# Reading a nanobody interface with serine acetyltransferase, swap by swap

The target, serine acetyltransferase from Gammaproteobacteria: MFFLLRDLSKKFFIGLLFSYFYRIYNIIYGASIPLEVDIPKSTIFPHGIHGIFISKNAVIGERVTIYQQVTIGSNQNKSHKMFGAPKVGNDCVIGVGAKIIGNITIGNNVNFGSNVSVARDVPNDITVIVGEHRFIER

The starting binder, a 117-residue nanobody: QLQLVESGGGLVQAGGSLRLSCTASGSTYSMGWFRQGPGKEREFVAYIYIRDGILYYADSVKGRFTISRDNAKNTLYLQMNSLKSEDTAVYYCAAKVDDSDDGPSVWGKGTRVTVSS

Co-folded model of the target and the binder:
Amino acid sequence: MFFLLRDLSKKFFIGLLFSYFYRIYNIIYGASIPLEVDIPKSTIFPHGIHGIFISKNAVIGERVTIYQQVTIGSNQNKSHKMFGAPKVGNDCVIGVGAKIIGNITIGNNVNFGSNVSVARDVPNDITVIVGEHRFIER
Amino acid sequence: QLQLVESGGGLVQAGGSLRLSCTASGSTYSMGWFRQGPGKEREFVAYIYIRDGILYYADSVKGRFTISRDNAKNTLYLQMNSLKSEDTAVYYCAAKVDDSDDGPSVWGKGTRVTVSS
């Protein structure tokens, strides 16, 4: 459904109507995936687009897997060194709730664990995870 | 001037374990391990950014190696389990002192790890 509505929304003569349905489709799922971001058809949403937010300036590579509640977001602060949006390479897996923020480059074959928050470049062939919790008695 | 001193290298049988240590003489923004095997380019192993606790592992060591840090001792560790002959290398501790977008700026002298079959 997602790619069907996306593709119809880009059609010259009927695109305005389908862009309206595309916007509603995103709202229903609590998502924000702008038409300006060119999501490859090879992209996999294992649990649909639920809670997925992607900056319009983001670049997404081929065969990327994007789990629910992922944010691929821009840094909007023009004075910040990370101003801009992420570029994500091919064959990446972006785990539930991961945040990839700012003008950074993510290499190919990078795996993001659940709920990681990354605002720096990541080379190819890297696994990124949150360290284990510490349990401190009260 | 920040200095990094590695220790814990040695000879170990394949399948065995070894723990490397790296003590920093001052504050660091991030620290990690790189290695250089015989006739090979230096390669990334594992890295940590101190404030956020996010861990980065090369695919070749994920699940076998664990990076950790003792803040009180200003010491970085690399626990190496299920060692293979291809893990034979000189292991270098590396650090960044600030949030620059370049790679690590301070390097240790290295500690040799040899994995025998």
């Amino acid at each position: 459904m997602f790619f069907l509505l996306r593709d119809l929304s880009k059609k010259f003569f009927i695109g305005l109507l389908f862009s309206y349905f595309y916007r509603i489709y995103n709202i229903i799922y609590g998502a924000s995936i702008p038409l300006e971001v060119d999501i490859p058809k090879s992209t996999i949403f294992p649990h649909g687009i639920h809670g997925i937010f992607i900056s319009k300036n983001a670049v997404i590579g081929e065969r990327v897997t994007i789990y629910q509640q992922v944010t691929i977001g821009s840094n909007q602060n023009k004075s910040h060194k990370m101003f801009g949006a992420p570029k994500v390479g091919n064959d990446c897996v972006i785990g539930v709730g991961a945040k990839i923020i700012g003008n950074i480059t993510i290499g190919n074959n990078v795996n993001f664990g659940s709920n990681v928050s990354v605002a720096r470049d990541v080379p190819n062939d890297i696994t990124v995870i949150v360290g284990e919790h510490r349990f401190i008695e009260r | 001037q920040l200095q990094l001193v590695e220790s814990g290298g040695g000879l170990v049988q394949a399948g065995g374990s070894l723990r490397l240590s790296c003590t920093a003489s001052g504050s660091t923004y991030s620290m990690g391990w790189f290695r250089q095997g015989p006739g090979k380019e230096r390669e990334f192993v594992a890295y940590i950014y101190i404030r956020d606790g996010i861990l980065y592992y090369a695919d070749s060591v994920k699940g076998r190696f664990t990076i950790s840090r003792d803040n009180a001792k200003n010491t970085l560790y690399l626990q190496m389990n299920s060692l293979k002959s291809e893990d034979t290398a000189v292991y270098y501790c590396a650090a960044k002192v600030d949030d620059s977008d370049d790679g690590p700026s301070v390097w240790g002298k290295g500690t040799r790890v040899t994995v025998s079959s």

Numbering runs sequentially along each chain and follows no antibody scheme. Every structure and ranking here comes from computational prediction, and none is measured.

The site centres on the target strand from Ile126 to Val130 and nearby loops. Binder residues Gly53, Leu55, Tyr57 and Asp59 form backbone hydrogen bonds with the target's Gly131, Ile129, Thr127 and Asp125, respectively. Binder Ile54 rests against target Val116 and Val130, while binder Tyr29, Tyr49 and Asp52 surround target Arg120.

Each trial makes one swap in the current lead, the best design so far.

## Trial 1: L55S

What happens when the binder's Leu55 becomes a small, polar serine?

Result: The variant ranks far worse and is set aside. Leucine lies against target Ile129 and Gly131, whereas serine yields no reliable model of the complex. Serine could make the same backbone hydrogen bond, so the side chain's packing probably helps hold the strands together.

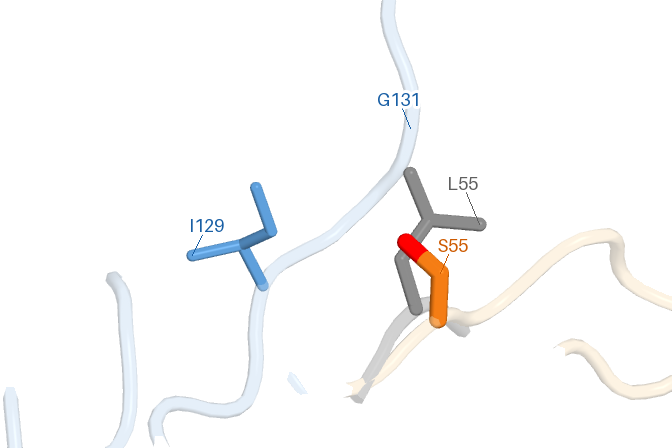
L55S laid onto the earlier pose, with the old side chain gray, the new one orange, and target Ile129 and Gly131 blue. Dashes in these pictures mark polar contacts in a single prediction; the text goes by what most predictions agree on, which may be fewer bonds.

## Trial 2: Y49D

How does aspartate compare with the binder's Tyr49, beside a positive target residue?

Result: It ranks about the same, and Tyr49 stays. The ring leans on target Arg120, while aspartate finds no lasting partner, and binder Asp52 loses its salt bridge to that arginine. The contacts do not explain why these losses cost so little.

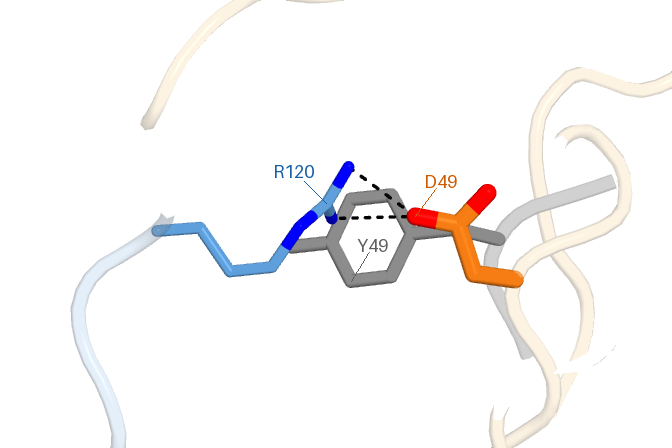
Y49D beside target Arg120.

## Trial 3: I54Y

What does an aromatic ring do at binder position 54?

Result: Tyrosine ranks far worse, so the current lead stands. Isoleucine fits against target Val116 and Val130, but the tyrosine variant cannot be placed with confidence. The ring may be too bulky for this nonpolar patch.

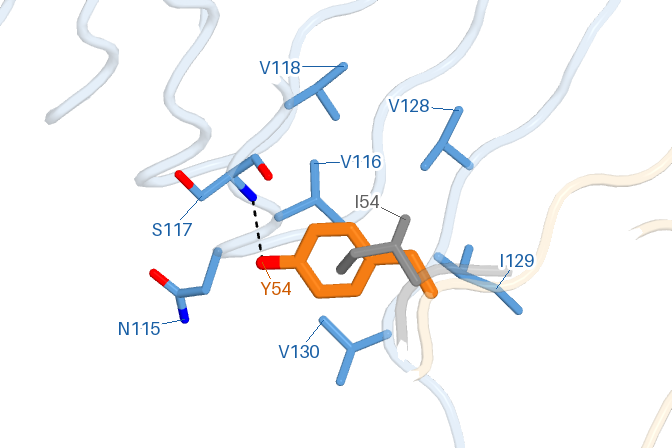
I54Y among target residues including Val116, Val128 and Val130.

## Trial 4: D52T

Suppose the binder's Asp52 becomes a neutral threonine: what follows?

Result: This swap ranks far worse and is dropped. Aspartate pairs with target Arg120, and threonine leaves no dependable binding arrangement. Lost charge may contribute, but Y49D breaks the same bridge without penalty, so threonine's branched shape could also matter.

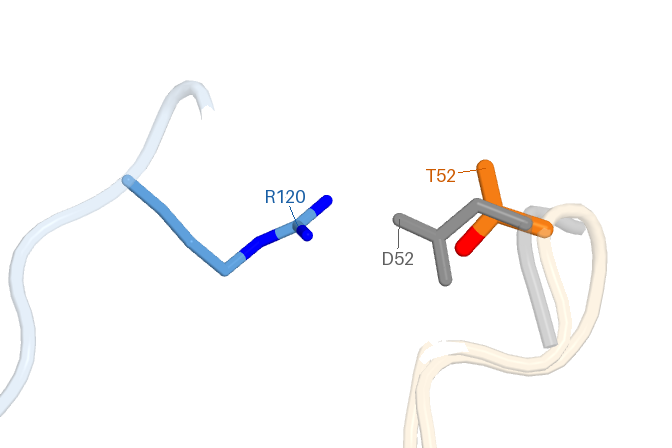
D52T laid onto the earlier pose, near target Arg120.

## Trial 5: D52E

And what about glutamate, with aspartate's charge and one more carbon?

Result: The design ranks far better and becomes the current lead. Binder Glu52 keeps the salt bridge to target Arg120, and binder Asp99 now forms one too. The longer reach plausibly lets both acids share the arginine.

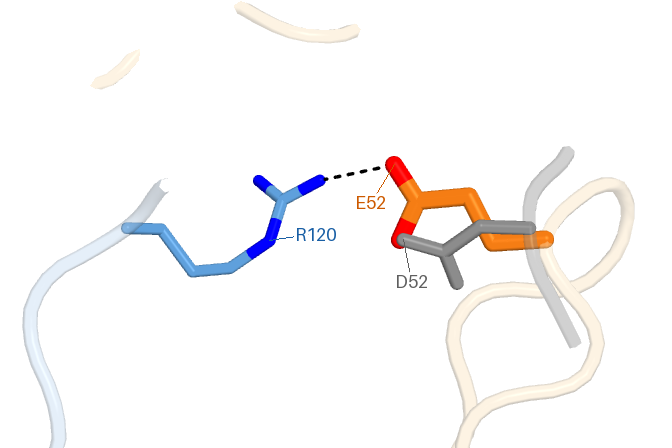
D52E next to target Arg120.

## Trial 6: I54S

With Glu52 in place, how does serine fare at binder position 54?

Result: Serine ranks worse and is not kept. In the current lead, isoleucine presses on target Val130, whereas serine only grazes target Ser117, Val128 and Ile129. Binder Asp99 gains a salt bridge to target Lys81, apparently too little to offset the lost nonpolar contact.

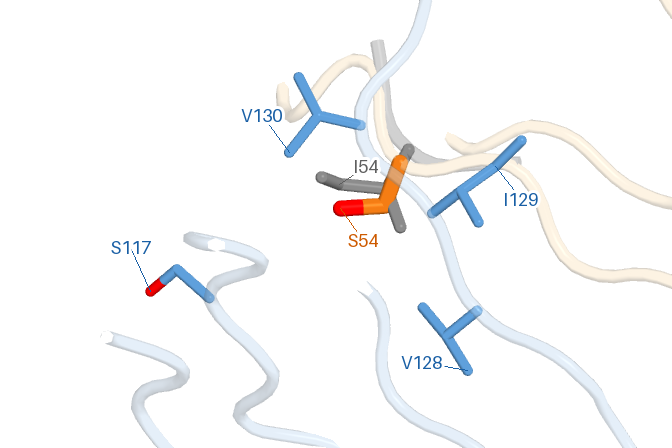
I54S with target Ser117, Val128, Ile129 and Val130.

## Trial 7: I54M

Where does a long, flexible methionine rank at the same position?

Result: The ranking is essentially unchanged, so Ile54 remains. Methionine reaches target Val116 and Ser117 as well as Val130, but binder Asp99 loses its bridge to target Arg120. The gain and loss may cancel.

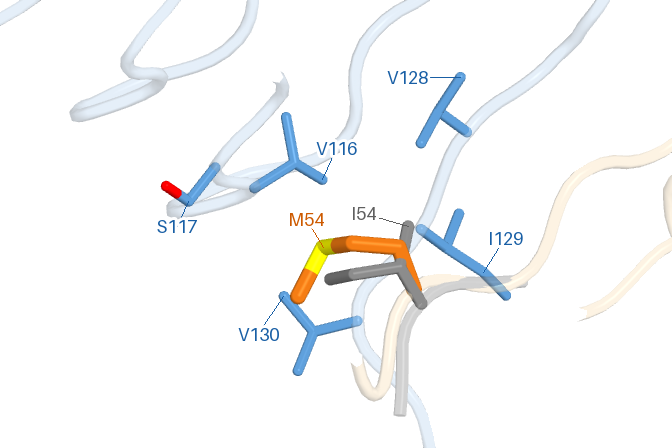
I54M near target residues including Val116, Ser117 and Val130.

## Trial 8: I54L

Leucine is an isomer of isoleucine, so what does moving the branch do?

Result: Leucine ranks better and joins Glu52 in the current lead. It touches target Val116 in addition to Val130, and binder Asp101 gains a salt bridge to target Arg120. Branching farther from the backbone seems to suit the spacing of the two valines.

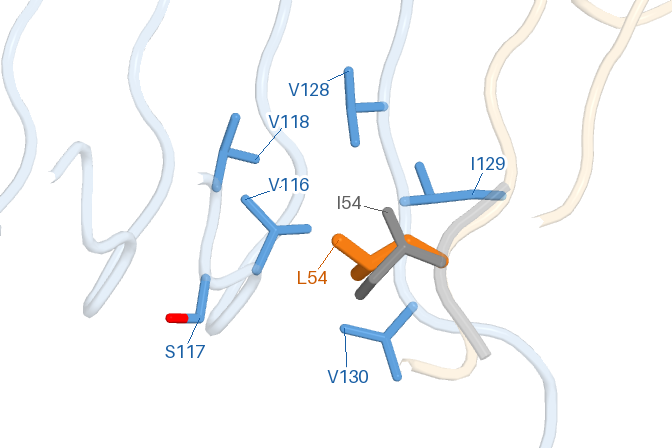
I54L amid target residues including Val116 and Val130.

## Trial 9: L55I

What comes of the opposite exchange next door, at binder position 55?

Result: Isoleucine ranks worse, and Leu55 is retained. Both residues make the backbone bond to target Ile129 and sit against Ile129 and Gly131. Binder Tyr56 even adds a contact with target Val122, so the contacts leave this drop unexplained.

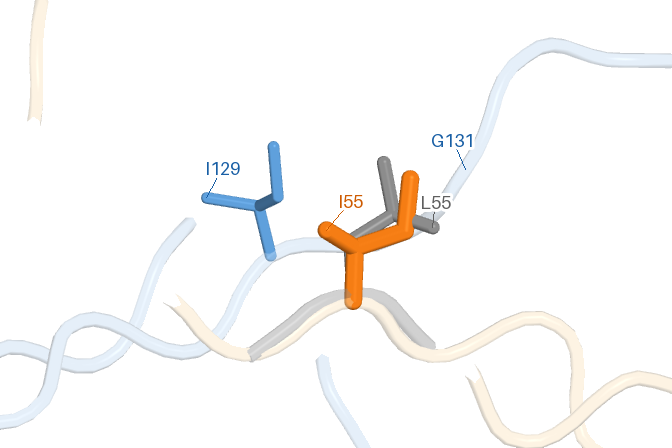
L55I alongside target Ile129 and Gly131.

## Trial 10: L54V

How does valine, one carbon smaller, compare with the binder's Leu54?

Result: It ranks worse, leaving the current lead in place. Valine keeps contact with target Val116 but not Val130, and the bridge from binder Asp101 to target Arg120 disappears. It is probably too short to span the patch.

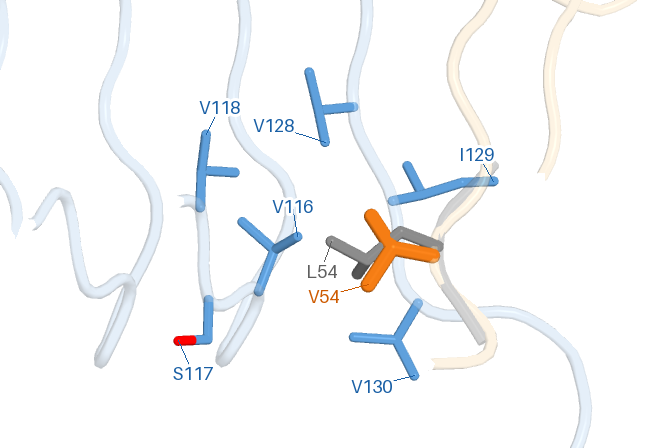
L54V with nearby target residues, including Val116 and Val130.

## Trial 11: L54F

What if binder position 54 carries phenylalanine, a larger nonpolar residue?

Result: The swap ranks far worse and is discarded. Leucine's fit against target Val116 and Val130 gives way to a complex too uncertain to interpret. Tyrosine behaves similarly, which suggests that the rigid ring is the obstacle, with or without a hydroxyl.

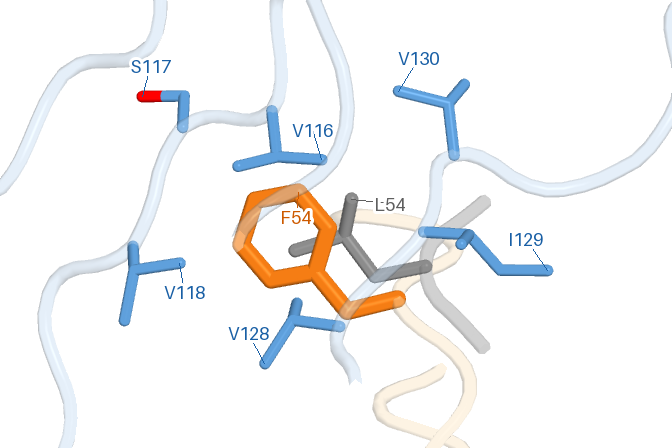
L54F among target residues including Val116, Val118 and Val130.

## Trial 12: Y49Q

Back at the binder's Tyr49, what is the effect of glutamine?

Result: Glutamine ranks worse, so tyrosine stays. The ring's packing against target Arg120 dwindles to a glancing touch. Binder Glu52 loses its bridge to that arginine, although binder Tyr47 gains a hydrogen bond to it. Since Y49D makes little difference in the starting design, the ring's value may depend on neighbours such as Glu52, or an acid may compensate where an amide cannot.

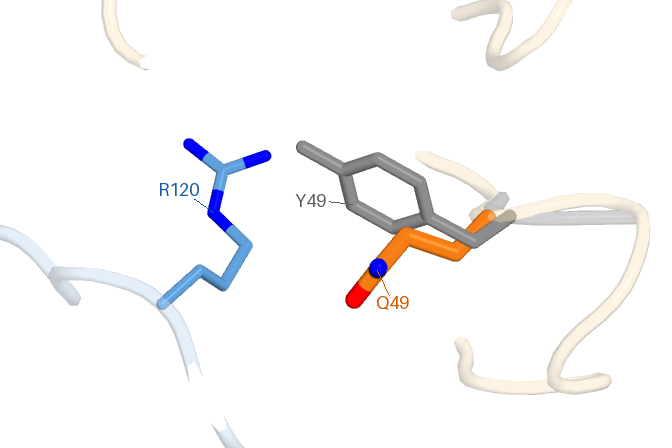
Y49Q beside target Arg120.

## Trial 13: G53N

What happens when the binder's Gly53 acquires an asparagine side chain?

Result: This variant ranks better and takes over as the current lead. Asn53 preserves the backbone bond to target Gly131, nestles against that residue, and adds hydrogen bonds to the backbone of target Gly131 and Glu132. Binder Tyr56 also meets target Val122. The amide likely helps fasten this end of the strand pairing.

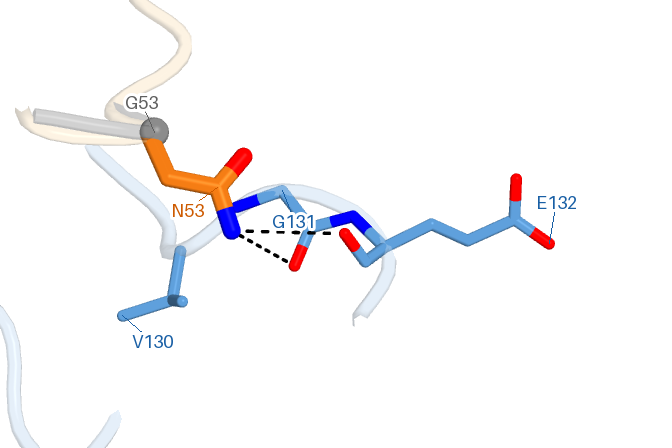
G53N with target Val130, Gly131 and Glu132.

## Trial 14: N53S

How does serine, another polar residue, perform in that spot?

Result: The design ranks worse, and Asn53 is kept. Only the backbone bond to target Gly131 survives, without the extra hydrogen bonds or packing. Serine's hydroxyl presumably lacks the amide's reach.

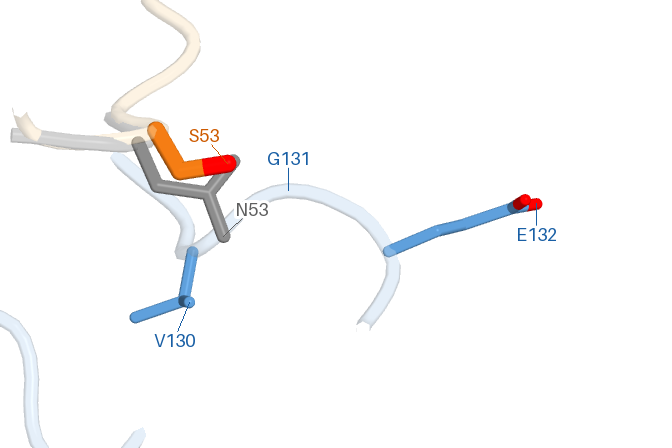
N53S near target Val130, Gly131 and Glu132.

## Trial 15: L54G

What does glycine, with its freer backbone, do at binder position 54?

Result: Glycine ranks far worse and is not carried forward. Leucine's packing on target Val116 and Val130 shrinks to faint contact with Val116, Val128 and Ile129, and binder Asn53 loses its hold on target Gly131. Binder Asp59 gains a hydrogen bond to target Asn109 but approaches the like-charged target Asp125. Leucine appears to steady its neighbours as well as cover the patch.

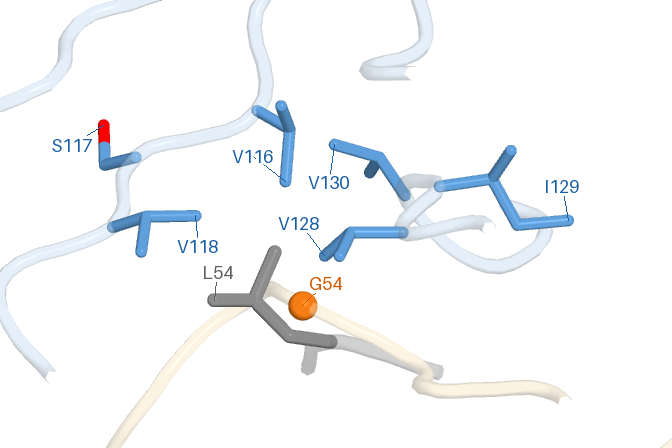
L54G amid target residues including Val116, Val128, Ile129 and Val130.

## Trial 16: D99S

What follows when the binder's Asp99 becomes an uncharged serine?

Result: The two designs rank about level, so Asp99 remains. Its salt bridge to target Arg120 is lost, and serine makes no consistent contact, while binder Asp101 gains a bridge to target Lys81. That new pair may compensate, or the Asp99 bridge may contribute little here.

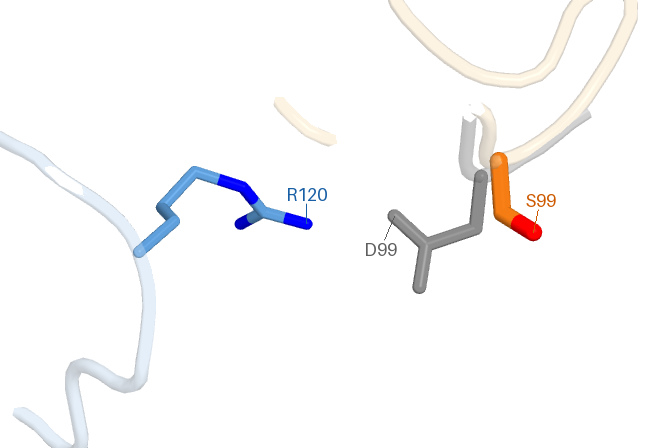
D99S with target Arg120.

## What this target wants from a binder

The best design overall is D52E/G53N/I54L, which ranks far better than the start and has a confidently predicted interface.

Its sequence: QLQLVESGGGLVQAGGSLRLSCTASGSTYSMGWFRQGPGKEREFVAYIYIRENLLYYADSVKGRFTISRDNAKNTLYLQMNSLKSEDTAVYYCAAKVDDSDDGPSVWGKGTRVTVSS

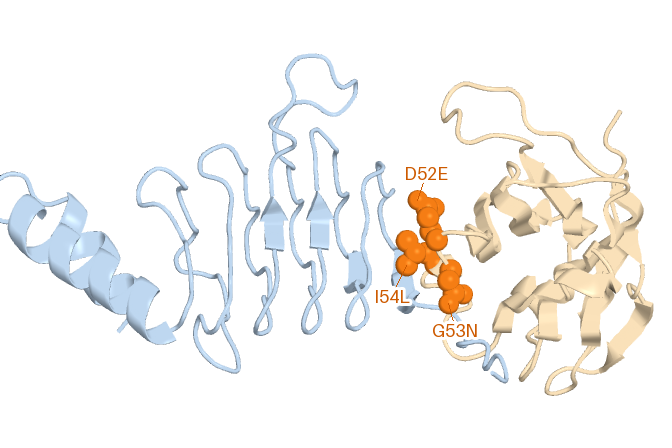
The whole final complex, with the target pale blue, the binder pale orange and the D52E/G53N/I54L side chains as orange spheres.

The predictions favor a binder that pairs its backbone with the target's Asp125 to Gly131 stretch through positions 53, 55, 57 and 59. Binder Phe44, Tyr56, Tyr57 and Lys62 add packing, though no trial tests them.

Along that stretch, binder position 53 does best with asparagine, whose amide reaches the target backbone. Position 54 favors a medium-sized aliphatic side chain, especially leucine, spanning target Val116 and Val130. Position 55 prefers leucine against target Ile129 and Gly131. At target Arg120, the favored partners are the binder's long, acidic Glu52 and aromatic Tyr49, while its Asp99 appears replaceable.

For predicted binding, avoid aromatic rings or small residues at binder position 54, serine or isoleucine at 55, and threonine at 52. With Glu52 present, glutamine at 49 is also disfavored, and serine is a poor substitute for Asn53.